# Reshaping a Helical Minibinder Against a BLUF Domain

The target is a BLUF domain-containing protein from Alphaproteobacteria; BLUF domains are flavin-binding sensors of blue light. The binder is an 82-residue helical minibinder.

Target sequence: MPRAGGRGESMHRICYMSRAALSGEVDLDGILTVSRLRNGTDGITGLLLADGTRYLQALEGEADAVRACYARIAQDDRHCDIVTVADEAIAQRQFGTWSMDYRDPGLVSRDDYKAQTSLNVAGVTDMWLRAMFVGFAVLSR

Starting design: QKPTKKQQKIFKKMLKLAKKFDKKWKKAGLKGKPPKEFLIMILMPMFFMALKNGELDEFLDFLDNDEDEDEFLDDLIDELKQ

This is the structural model for those sequences.
């Protein structure tokens, strides 16, 4: 029986939104350190927005790798109430690296976060993907 | 599954907002047909997040505030023009 490697696969994107866990403990440095290591090894690029209460993330890469990454994220108790926004094959990546952008609401205004997010997605040519990230920032509390 | 009466009200207002987005899209000179993507990729995730967080009243308040809606839609249209 051949191994189900799914080789020859197209590039894939999963986008999700979630809420920070009610415990109030957010380990931003831990999230960033583990995510950079794991995503670099697995060839996953994307963008994670966090504003202290919610997360929005796009993950792009080989389909099996992206799905495995998302399965691990879904088991992570640092967030809850995960809503999948997109889960689709794509023709090419929209993000060249994986990065994270955090808004501290005591230090960064919503207008500044909107502008910052627009810069972070300026290279993204998929206009609905840009609109999704800008919309998250505009509605940040 | 039948939506509750509050959910039905919210869906009606989301559709009105999507039609308002369509008008702004066309006025901005953007081509093609707006909008399954606005509803599917932007409004529906907002609704489901609000539902799971117990914040449907706050989401409804957003949908009822024309000034907040206009600002939101104008910001999105400006981004989409780039």
């Amino acid at each position: 029986m051949p191994r189900a490697g799914g080789r020859g696969e197209s590039m894939h994107r999963i986008c999700y939104m979630s809420r920070a866990a009610l415990s109030g403990e957010v380990d931003l440095d831990g999230i960033l350190t583990v995510s950079r290591l794991r995503n670099g090894t697995d060839g996953i690029t994307g963008l994670l927005l966090a504003d202290g209460t919610r997360y929005l993330q796009a993950l792009e890469g080989e389909a099996d790798a992206v799905r495995a990454c998302y399965a691990r994220i879904a088991q992570d108790d640092r967030h809850c109430d995960i809503v999948t926004v997109a889960d689709e094959a794509i023709a090419q990546r929209q993000f060249g690296t994986w990065s994270m952008d955090y808004r501290d609401p005591g230090l960064v205004s919503r207008d500044d976060y909107k502008a910052q997010t627009s810069l972070n997605v300026a290279g993204v040519t998929d206009m609905w993907l840009r609109a999704m990230f800008v919309g998250f920032a505009v509605l940040s509390r | 599954q039948k939506p509750t009466k509050k959910q039905q009200k919210i869906f009606k207002k989301m559709l009105k907002l999507a039609k308002k987005f369509d008008k702004k899209w066309k006025k901005a000179g953007l081509k093609g047909k707006p909008p399954k993507e606005f509803l599917i990729m932007i409004l529906m995730p907002m609704f489901f997040m609000a539902l799971k967080n117990g914040e449907l009243d706050e989401f409804l308040d957003f949908l009822d505030n024309d000034e907040d809606e206009d600002e939101f839609l104008d910001d999105l249209i400006d981004e989409l023009k780039q």

The site combines target helices, strands and a loop. Much of it is nonpolar: Met127, Trp128, Ala131, Met132, Val134, Phe136, Val138 and Leu139 lie on helices, with Met17, Val83 and Val85 on strands. Charged residues are set among them: Arg19, Arg54, Asp81, Asp111, Lys114 and Arg130. A binder must therefore cover a greasy surface while matching scattered charges.

Every structure and binding outcome here is computed, not measured. The starting design has no confidently predicted placement on the target, so its contacts cannot be described. Each design below is compared with the parent, the best design so far.

## E37Y + K52R + L76E

Three binder residues change together. Glu37 sits in the loop before helix 2, Lys52 near the end of helix 2, and Leu76 on helix 4. What they touch in the parent is unknown, since its placement is uncertain.

The design comes out behind in the prediction, and the parent is kept. The new side chains have no reliable placement either. One possible reason is that L76E puts a charge where a nonpolar side chain was, but the three changes cannot be separated.

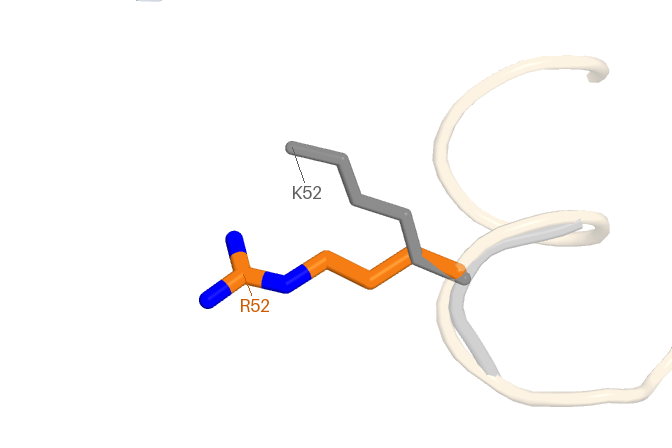
K52R, with the old side chain in gray, the new one in orange and the old binder laid onto the new pose; no target residue, which would be blue, is close enough to be drawn. Dashes in these pictures mark polar contacts in a single prediction; some don't hold up in repeat predictions, and the text doesn't count them.

## K52Y + D75H

Lys52 changes again, this time to an aromatic residue, and Asp75 on helix 4 becomes histidine. The parent still offers no dependable view of what either one touches.

This pair is predicted to bind more weakly than the parent, which stays in place. The new pose is also uncertain. Both changes remove a full charge from a binder facing a site with charges of both signs, which may contribute; neither change was tested alone here.

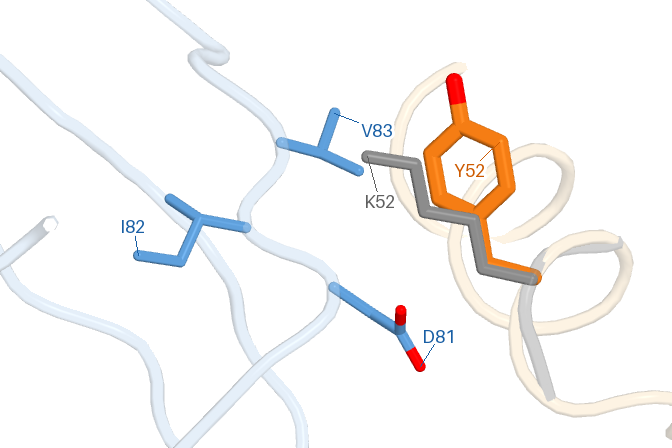
K52Y, drawn with target residues Asp81, Ile82 and Val83.

## E79R

A single change reverses the charge at position 79, near the end of helix 4. Glu79's contacts in the parent are unresolved.

Predicted affinity falls, and the parent is retained. Arg79 has no confident placement. The target's site includes basic residues such as Arg130 and Lys114, so a positive charge here may meet repulsion where a negative one would not.

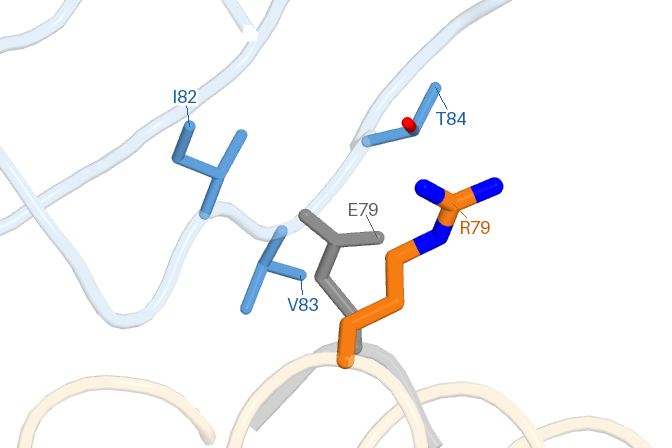
E79R, with the old binder laid onto the new pose and target residues Ile82, Val83 and Thr84 drawn.

## E37S

Glu37, in the loop leading into helix 2, becomes serine, which is shorter and uncharged. Its partners in the parent are not known.

The serine design ranks below its parent in the prediction and is not carried forward. With no trustworthy pose before or after, the contacts do not explain the result. It does show that this single substitution is unfavorable in the model.

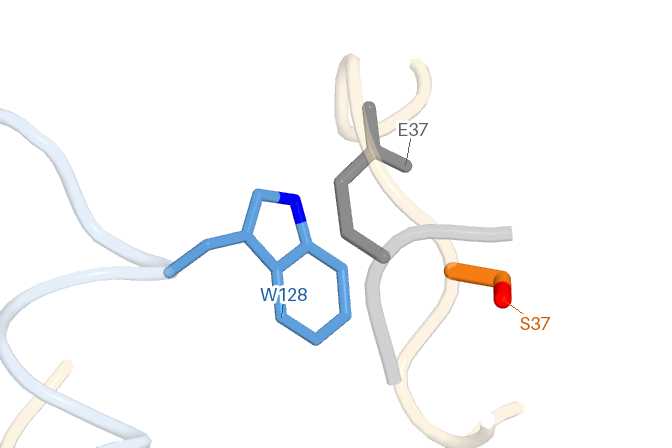
E37S, drawn with target residue Trp128.

## P45H

Pro45 lies within helix 2. Here it becomes histidine, exchanging a compact nonpolar side chain for a larger polar ring. The parent's contacts remain undefined.

The change is predicted to weaken binding, so the parent stands. His45 cannot be placed confidently. A polar ring may suit the site's largely nonpolar surface less well than proline does, though no reliable contact confirms this.

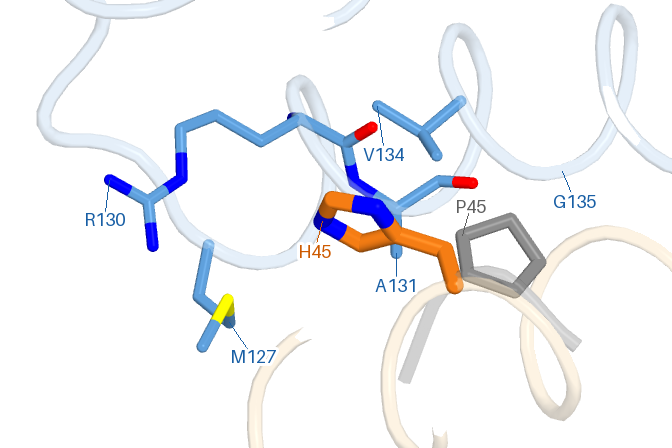
P45H, with the old binder laid onto the new pose and target residues Met127, Arg130, Ala131, Val134 and Gly135 drawn.

## F38L

At the start of helix 2, Phe38 becomes leucine. Both are nonpolar, but leucine is smaller and has no aromatic ring. Where Phe38 sits against the target is uncertain.

This design comes out ahead in the prediction and becomes the new parent. The interface can now be read: Leu38 rests against the target's Trp128, Ala131 and Met132. A compact, flexible side chain may fit among these three better than a flat ring.

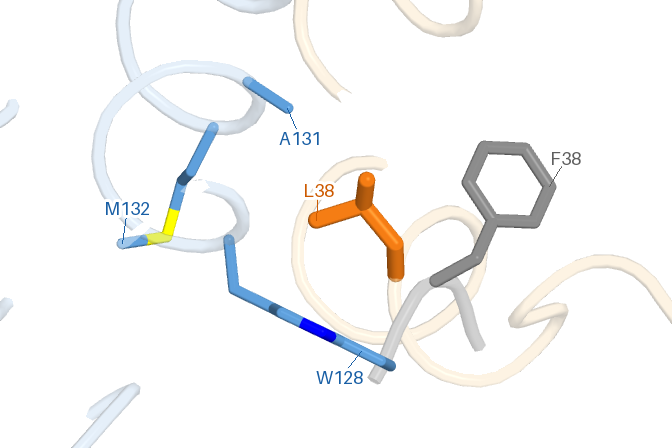
F38L, drawn with target residues Trp128, Ala131 and Met132.

## E37D + E58D

Two glutamates become aspartates, each keeping its charge but losing length. In the parent, Glu37 lies against the target's Trp128, while Glu58, on helix 3, has no steady contact with the target.

The pair is predicted to bind more weakly, and the parent is unchanged. The confident placement is lost at both positions. Aspartate's shorter side chain may reach Trp128 less well from position 37, but the two changes were made together, so the loss cannot be assigned.

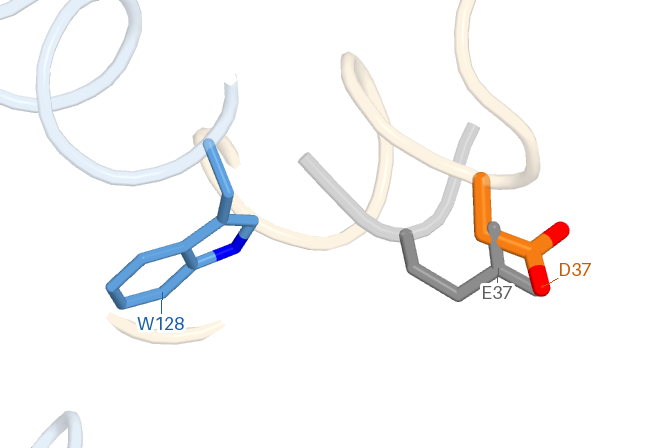
E37D, drawn with target residue Trp128.

## D75Y

Asp75 on helix 4 becomes tyrosine. In the parent, Asp75 forms a salt bridge with the target's Lys114 and also touches Val138.

Predicted affinity falls sharply, and the parent is kept. Tyr75 has no confident placement. As the only change, it points to Asp75 itself: tyrosine normally carries no charge, so it cannot replace the salt bridge to Lys114, a likely reason for the large loss.

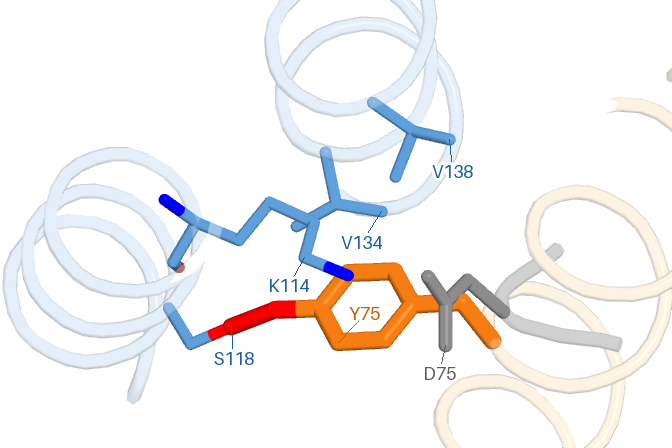
D75Y, drawn with target residues Lys114, Ser118, Val134 and Val138.

## M46F

Met46, in the middle of helix 2, becomes phenylalanine. The methionine contacts the target's Met17, Arg54, Phe136 and Leu139.

The phenylalanine design is predicted to bind more tightly and becomes the parent. Phe46 meets the same four residues. Elsewhere, the binder's Trp25 and Leu38 now reach Met127 and Ile42 reaches Ala131, while Leu38 leaves Met132, Pro45 leaves Val83, and Lys52 loses a salt bridge with Asp81. The broader aromatic surface may fill this mostly nonpolar pocket better.

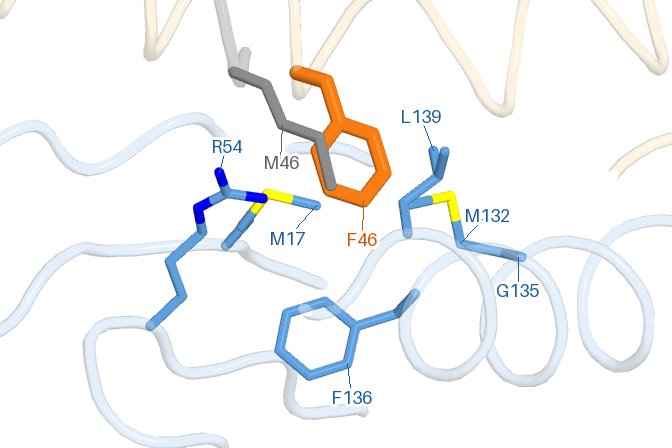
M46F, drawn with target residues Met17, Arg54, Met132, Gly135, Phe136 and Leu139.

## L80F

Leu80, near the binder's C-terminus on helix 4, becomes phenylalanine. In the parent it touches only Ala131 of the target.

The prediction barely separates this design from its parent, which remains the reference. Phe80 covers more, meeting Met127, Arg130 and Ala131. There are gains elsewhere too, including a salt bridge from the binder's Asp68 to the target's Arg141. The contacts do not explain why these additions bring no clear benefit.

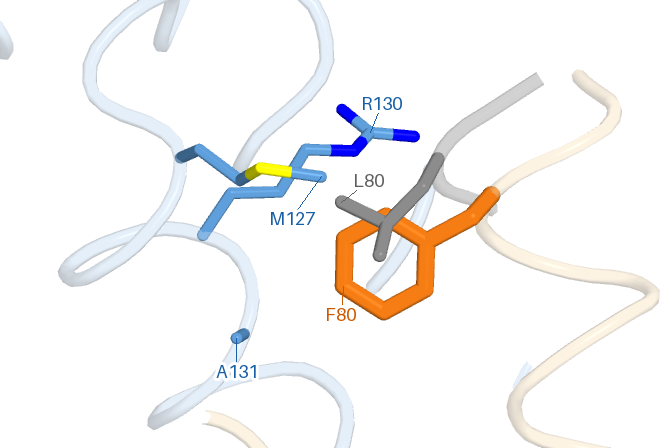
L80F, drawn with target residues Met127, Arg130 and Ala131.

## M41K + N53S + L76I

Three changes arrive together. On helix 2, Met41 lies against the target's Trp128 and Asn53 against Arg19; on helix 4, Leu76 touches Val134.

This design comes out far ahead in the prediction and is the new parent. Lys41 still rests on Trp128, Ser53 adds a hydrogen bond to Arg19, and Ile76 reaches Ala131 as well as Val134. Lys52 also gains Val83, Phe72 gains Gly135 and Leu80 gains Met127, though Leu38 gives up Ala131 and Pro45 gives up Met17. The fuller contacts on helix 4 may help, but no single change can claim the improvement.

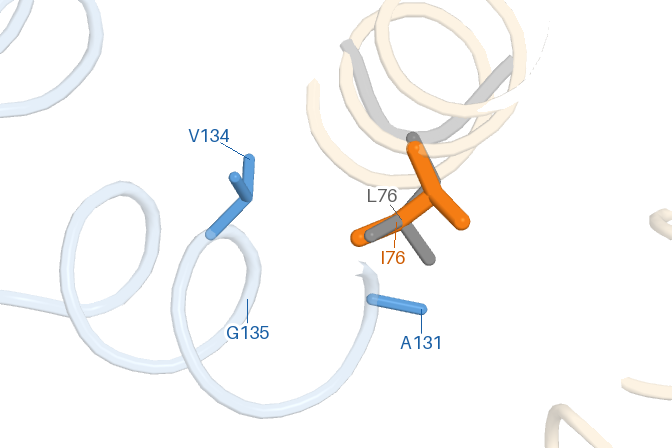
L76I, drawn with target residues Ala131, Val134 and Gly135.

## L38Y + K52H

Both changes fall on helix 2. Leu38 touches the target's Met127 and Trp128. Lys52 touches Asp81 and Val83, and its side chain hydrogen-bonds to the backbone of Ile82.

The pair is predicted to bind far more weakly, so the parent carries on. Tyr38 keeps Trp128 but loses Met127; His52 keeps only Asp81. The shorter histidine may be unable to make all of lysine's contacts, yet the loss could come from either position or both.

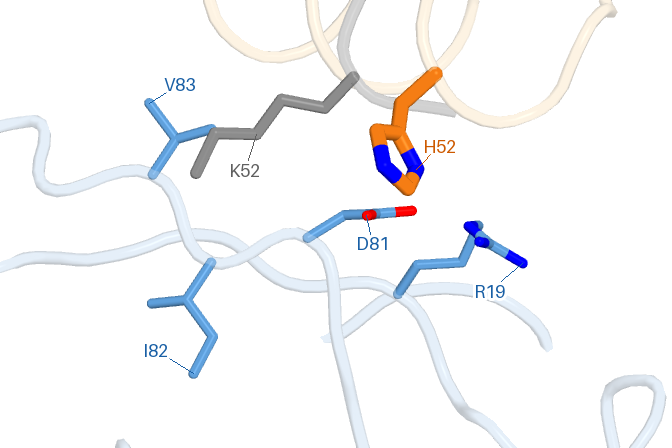
K52H, drawn with target residues Arg19, Asp81, Ile82 and Val83.

## P45G

Pro45 becomes glycine, which removes its side chain. In the parent, the proline lies against the target's Val85 and Met132.

Predicted affinity is essentially level with the parent's, and the change is not adopted. Gly45 makes only marginal contact with Met17, Val83 and Val85. Some contacts made by Phe46, Ser53 and Ile76 disappear, while Ile42 gains Trp128, Phe46 gains Gly135 and Glu71 forms a salt bridge with Lys114. That new charge pairing may offset the lost nonpolar contact.

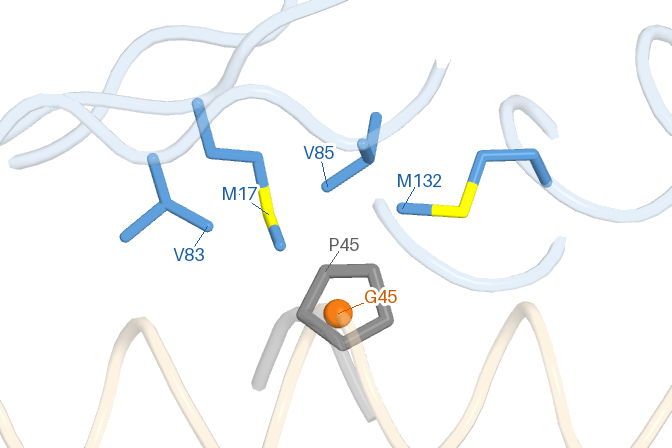
P45G, drawn with target residues Met17, Val83, Val85 and Met132.

## S53W + L80I

At the end of helix 2, Ser53 becomes tryptophan; on helix 4, Leu80 becomes isoleucine. The serine touches and hydrogen-bonds to the target's Arg19, and Leu80 touches Met127.

The combination comes out behind in the prediction, leaving the parent in place. Trp53 meets more of the target: Arg19, Leu22, Cys80 and Asp81, with a hydrogen bond to Asp81. Ile80 keeps Met127, and its backbone hydrogen-bonds to Arg130. Pro45 and Phe46 both lose Met132, and Lys52 loses Val83. The bulky tryptophan may disturb its neighbors, but the pairing leaves the cause open.

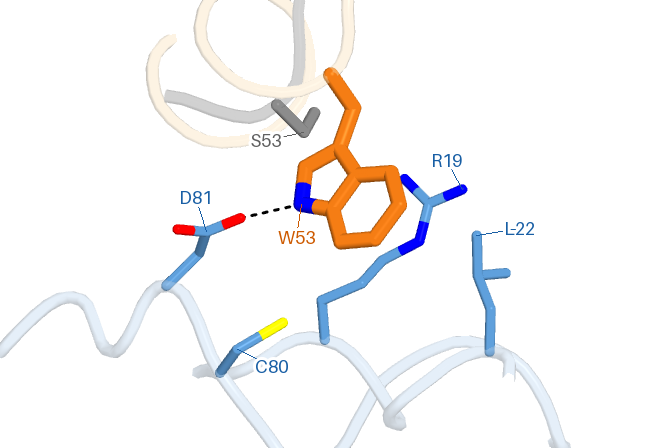
S53W, drawn with target residues Arg19, Leu22, Cys80 and Asp81.

## I42V + M49F

Two nonpolar residues on helix 2 change to other nonpolar residues. Ile42 touches the target's Ala131 and Met132; Met49 touches Met17, Ser18, Arg19, Asp81 and Val83.

The design is predicted to bind more tightly and becomes the parent. Val42 keeps both of its contacts. Phe49 keeps four of methionine's five, giving up Asp81 and gaining Arg54. An aromatic ring can interact favorably with arginine as well as nonpolar neighbors, which may help at position 49, but the changes were not separated.

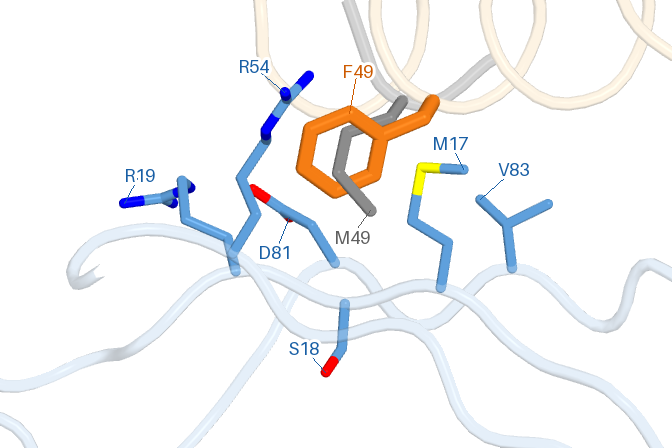
M49F, drawn with target residues Met17, Ser18, Arg19, Arg54, Asp81 and Val83.

## P3L + K33G

Both changes are in loops: Pro3 near the N-terminus and Lys33 before helix 2. Neither residue has a steady contact with the target in the parent.

The prediction shows no clear difference, and the parent is kept. Leu3 and Gly33 also stay clear of steady contact, which fits the flat result. Small shifts appear elsewhere, with Lys41 touching Trp128 and Ser53 exchanging simple contact with Asp81 for a hydrogen bond.

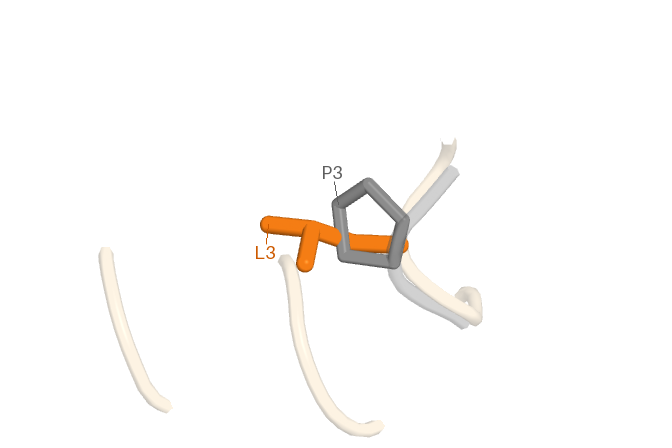
P3L, with no target residue close enough to be drawn.

## The final design

The best design overall is the one that introduced I42V + M49F. Relative to the start, it carries F38L, M41K, I42V, M46F, M49F, N53S and L76I. It is predicted to bind far more tightly than the starting design, with a confidently modelled interface.

Final design: QKPTKKQQKIFKKMLKLAKKFDKKWKKAGLKGKPPKELLIKVLMPFFFFALKSGELDEFLDFLDNDEDEDEFLDDIIDELKQ

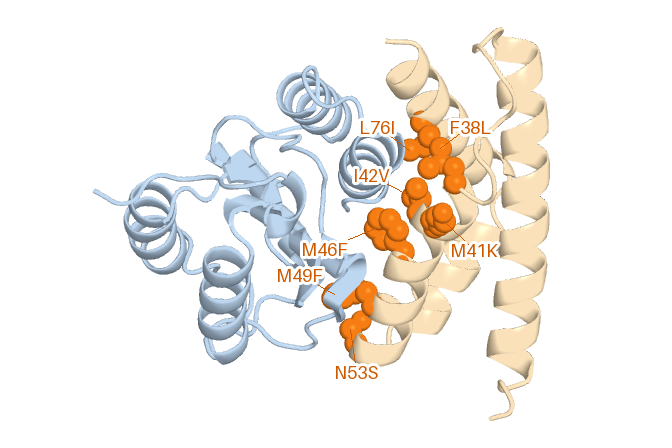
The whole final complex, with the target in pale blue, the binder in pale orange and the side chains that differ from the start as orange spheres.

## What this target wants from a binder

The predictions favor a nonpolar face on helix 2. Position 38 suits leucine, which contacts Met127 and Trp128; phenylalanine ranks lower, and tyrosine appears only in a much weaker pair. Phenylalanine is favored at 46, beside Met17, Met132, Phe136 and Leu139. It also looks suitable at 49, near Arg19, Arg54 and Val83, though that change came with I42V. Position 45 tolerates proline or glycine, but histidine is disfavored.

Helix 4 needs acidic side chains facing the target's basic residues. Asp75 pairs with Lys114, and its replacement by tyrosine alone is predicted to be very costly. Glu79 pairs with Arg130, and reversing its charge is unfavorable. Between them, Phe72, Ile76 and Leu80 supply nonpolar contact; enlarging Leu80 to phenylalanine brings no clear gain.

Lysine is the safer choice at 52, where it reaches Asp81, Ile82 and Val83. Arginine, tyrosine and histidine all appear in weaker designs, but always alongside other changes. Glutamate is best kept at 37, where serine alone ranks lower, and a small serine at 53 is a reasonable choice, though never tested alone.

The things to avoid are losing the acidic residues on helix 4, putting a polar ring at 45, and assuming that more contact means tighter binding: Phe80 and Trp53 both touch more of the target, yet neither design is predicted to improve on its parent.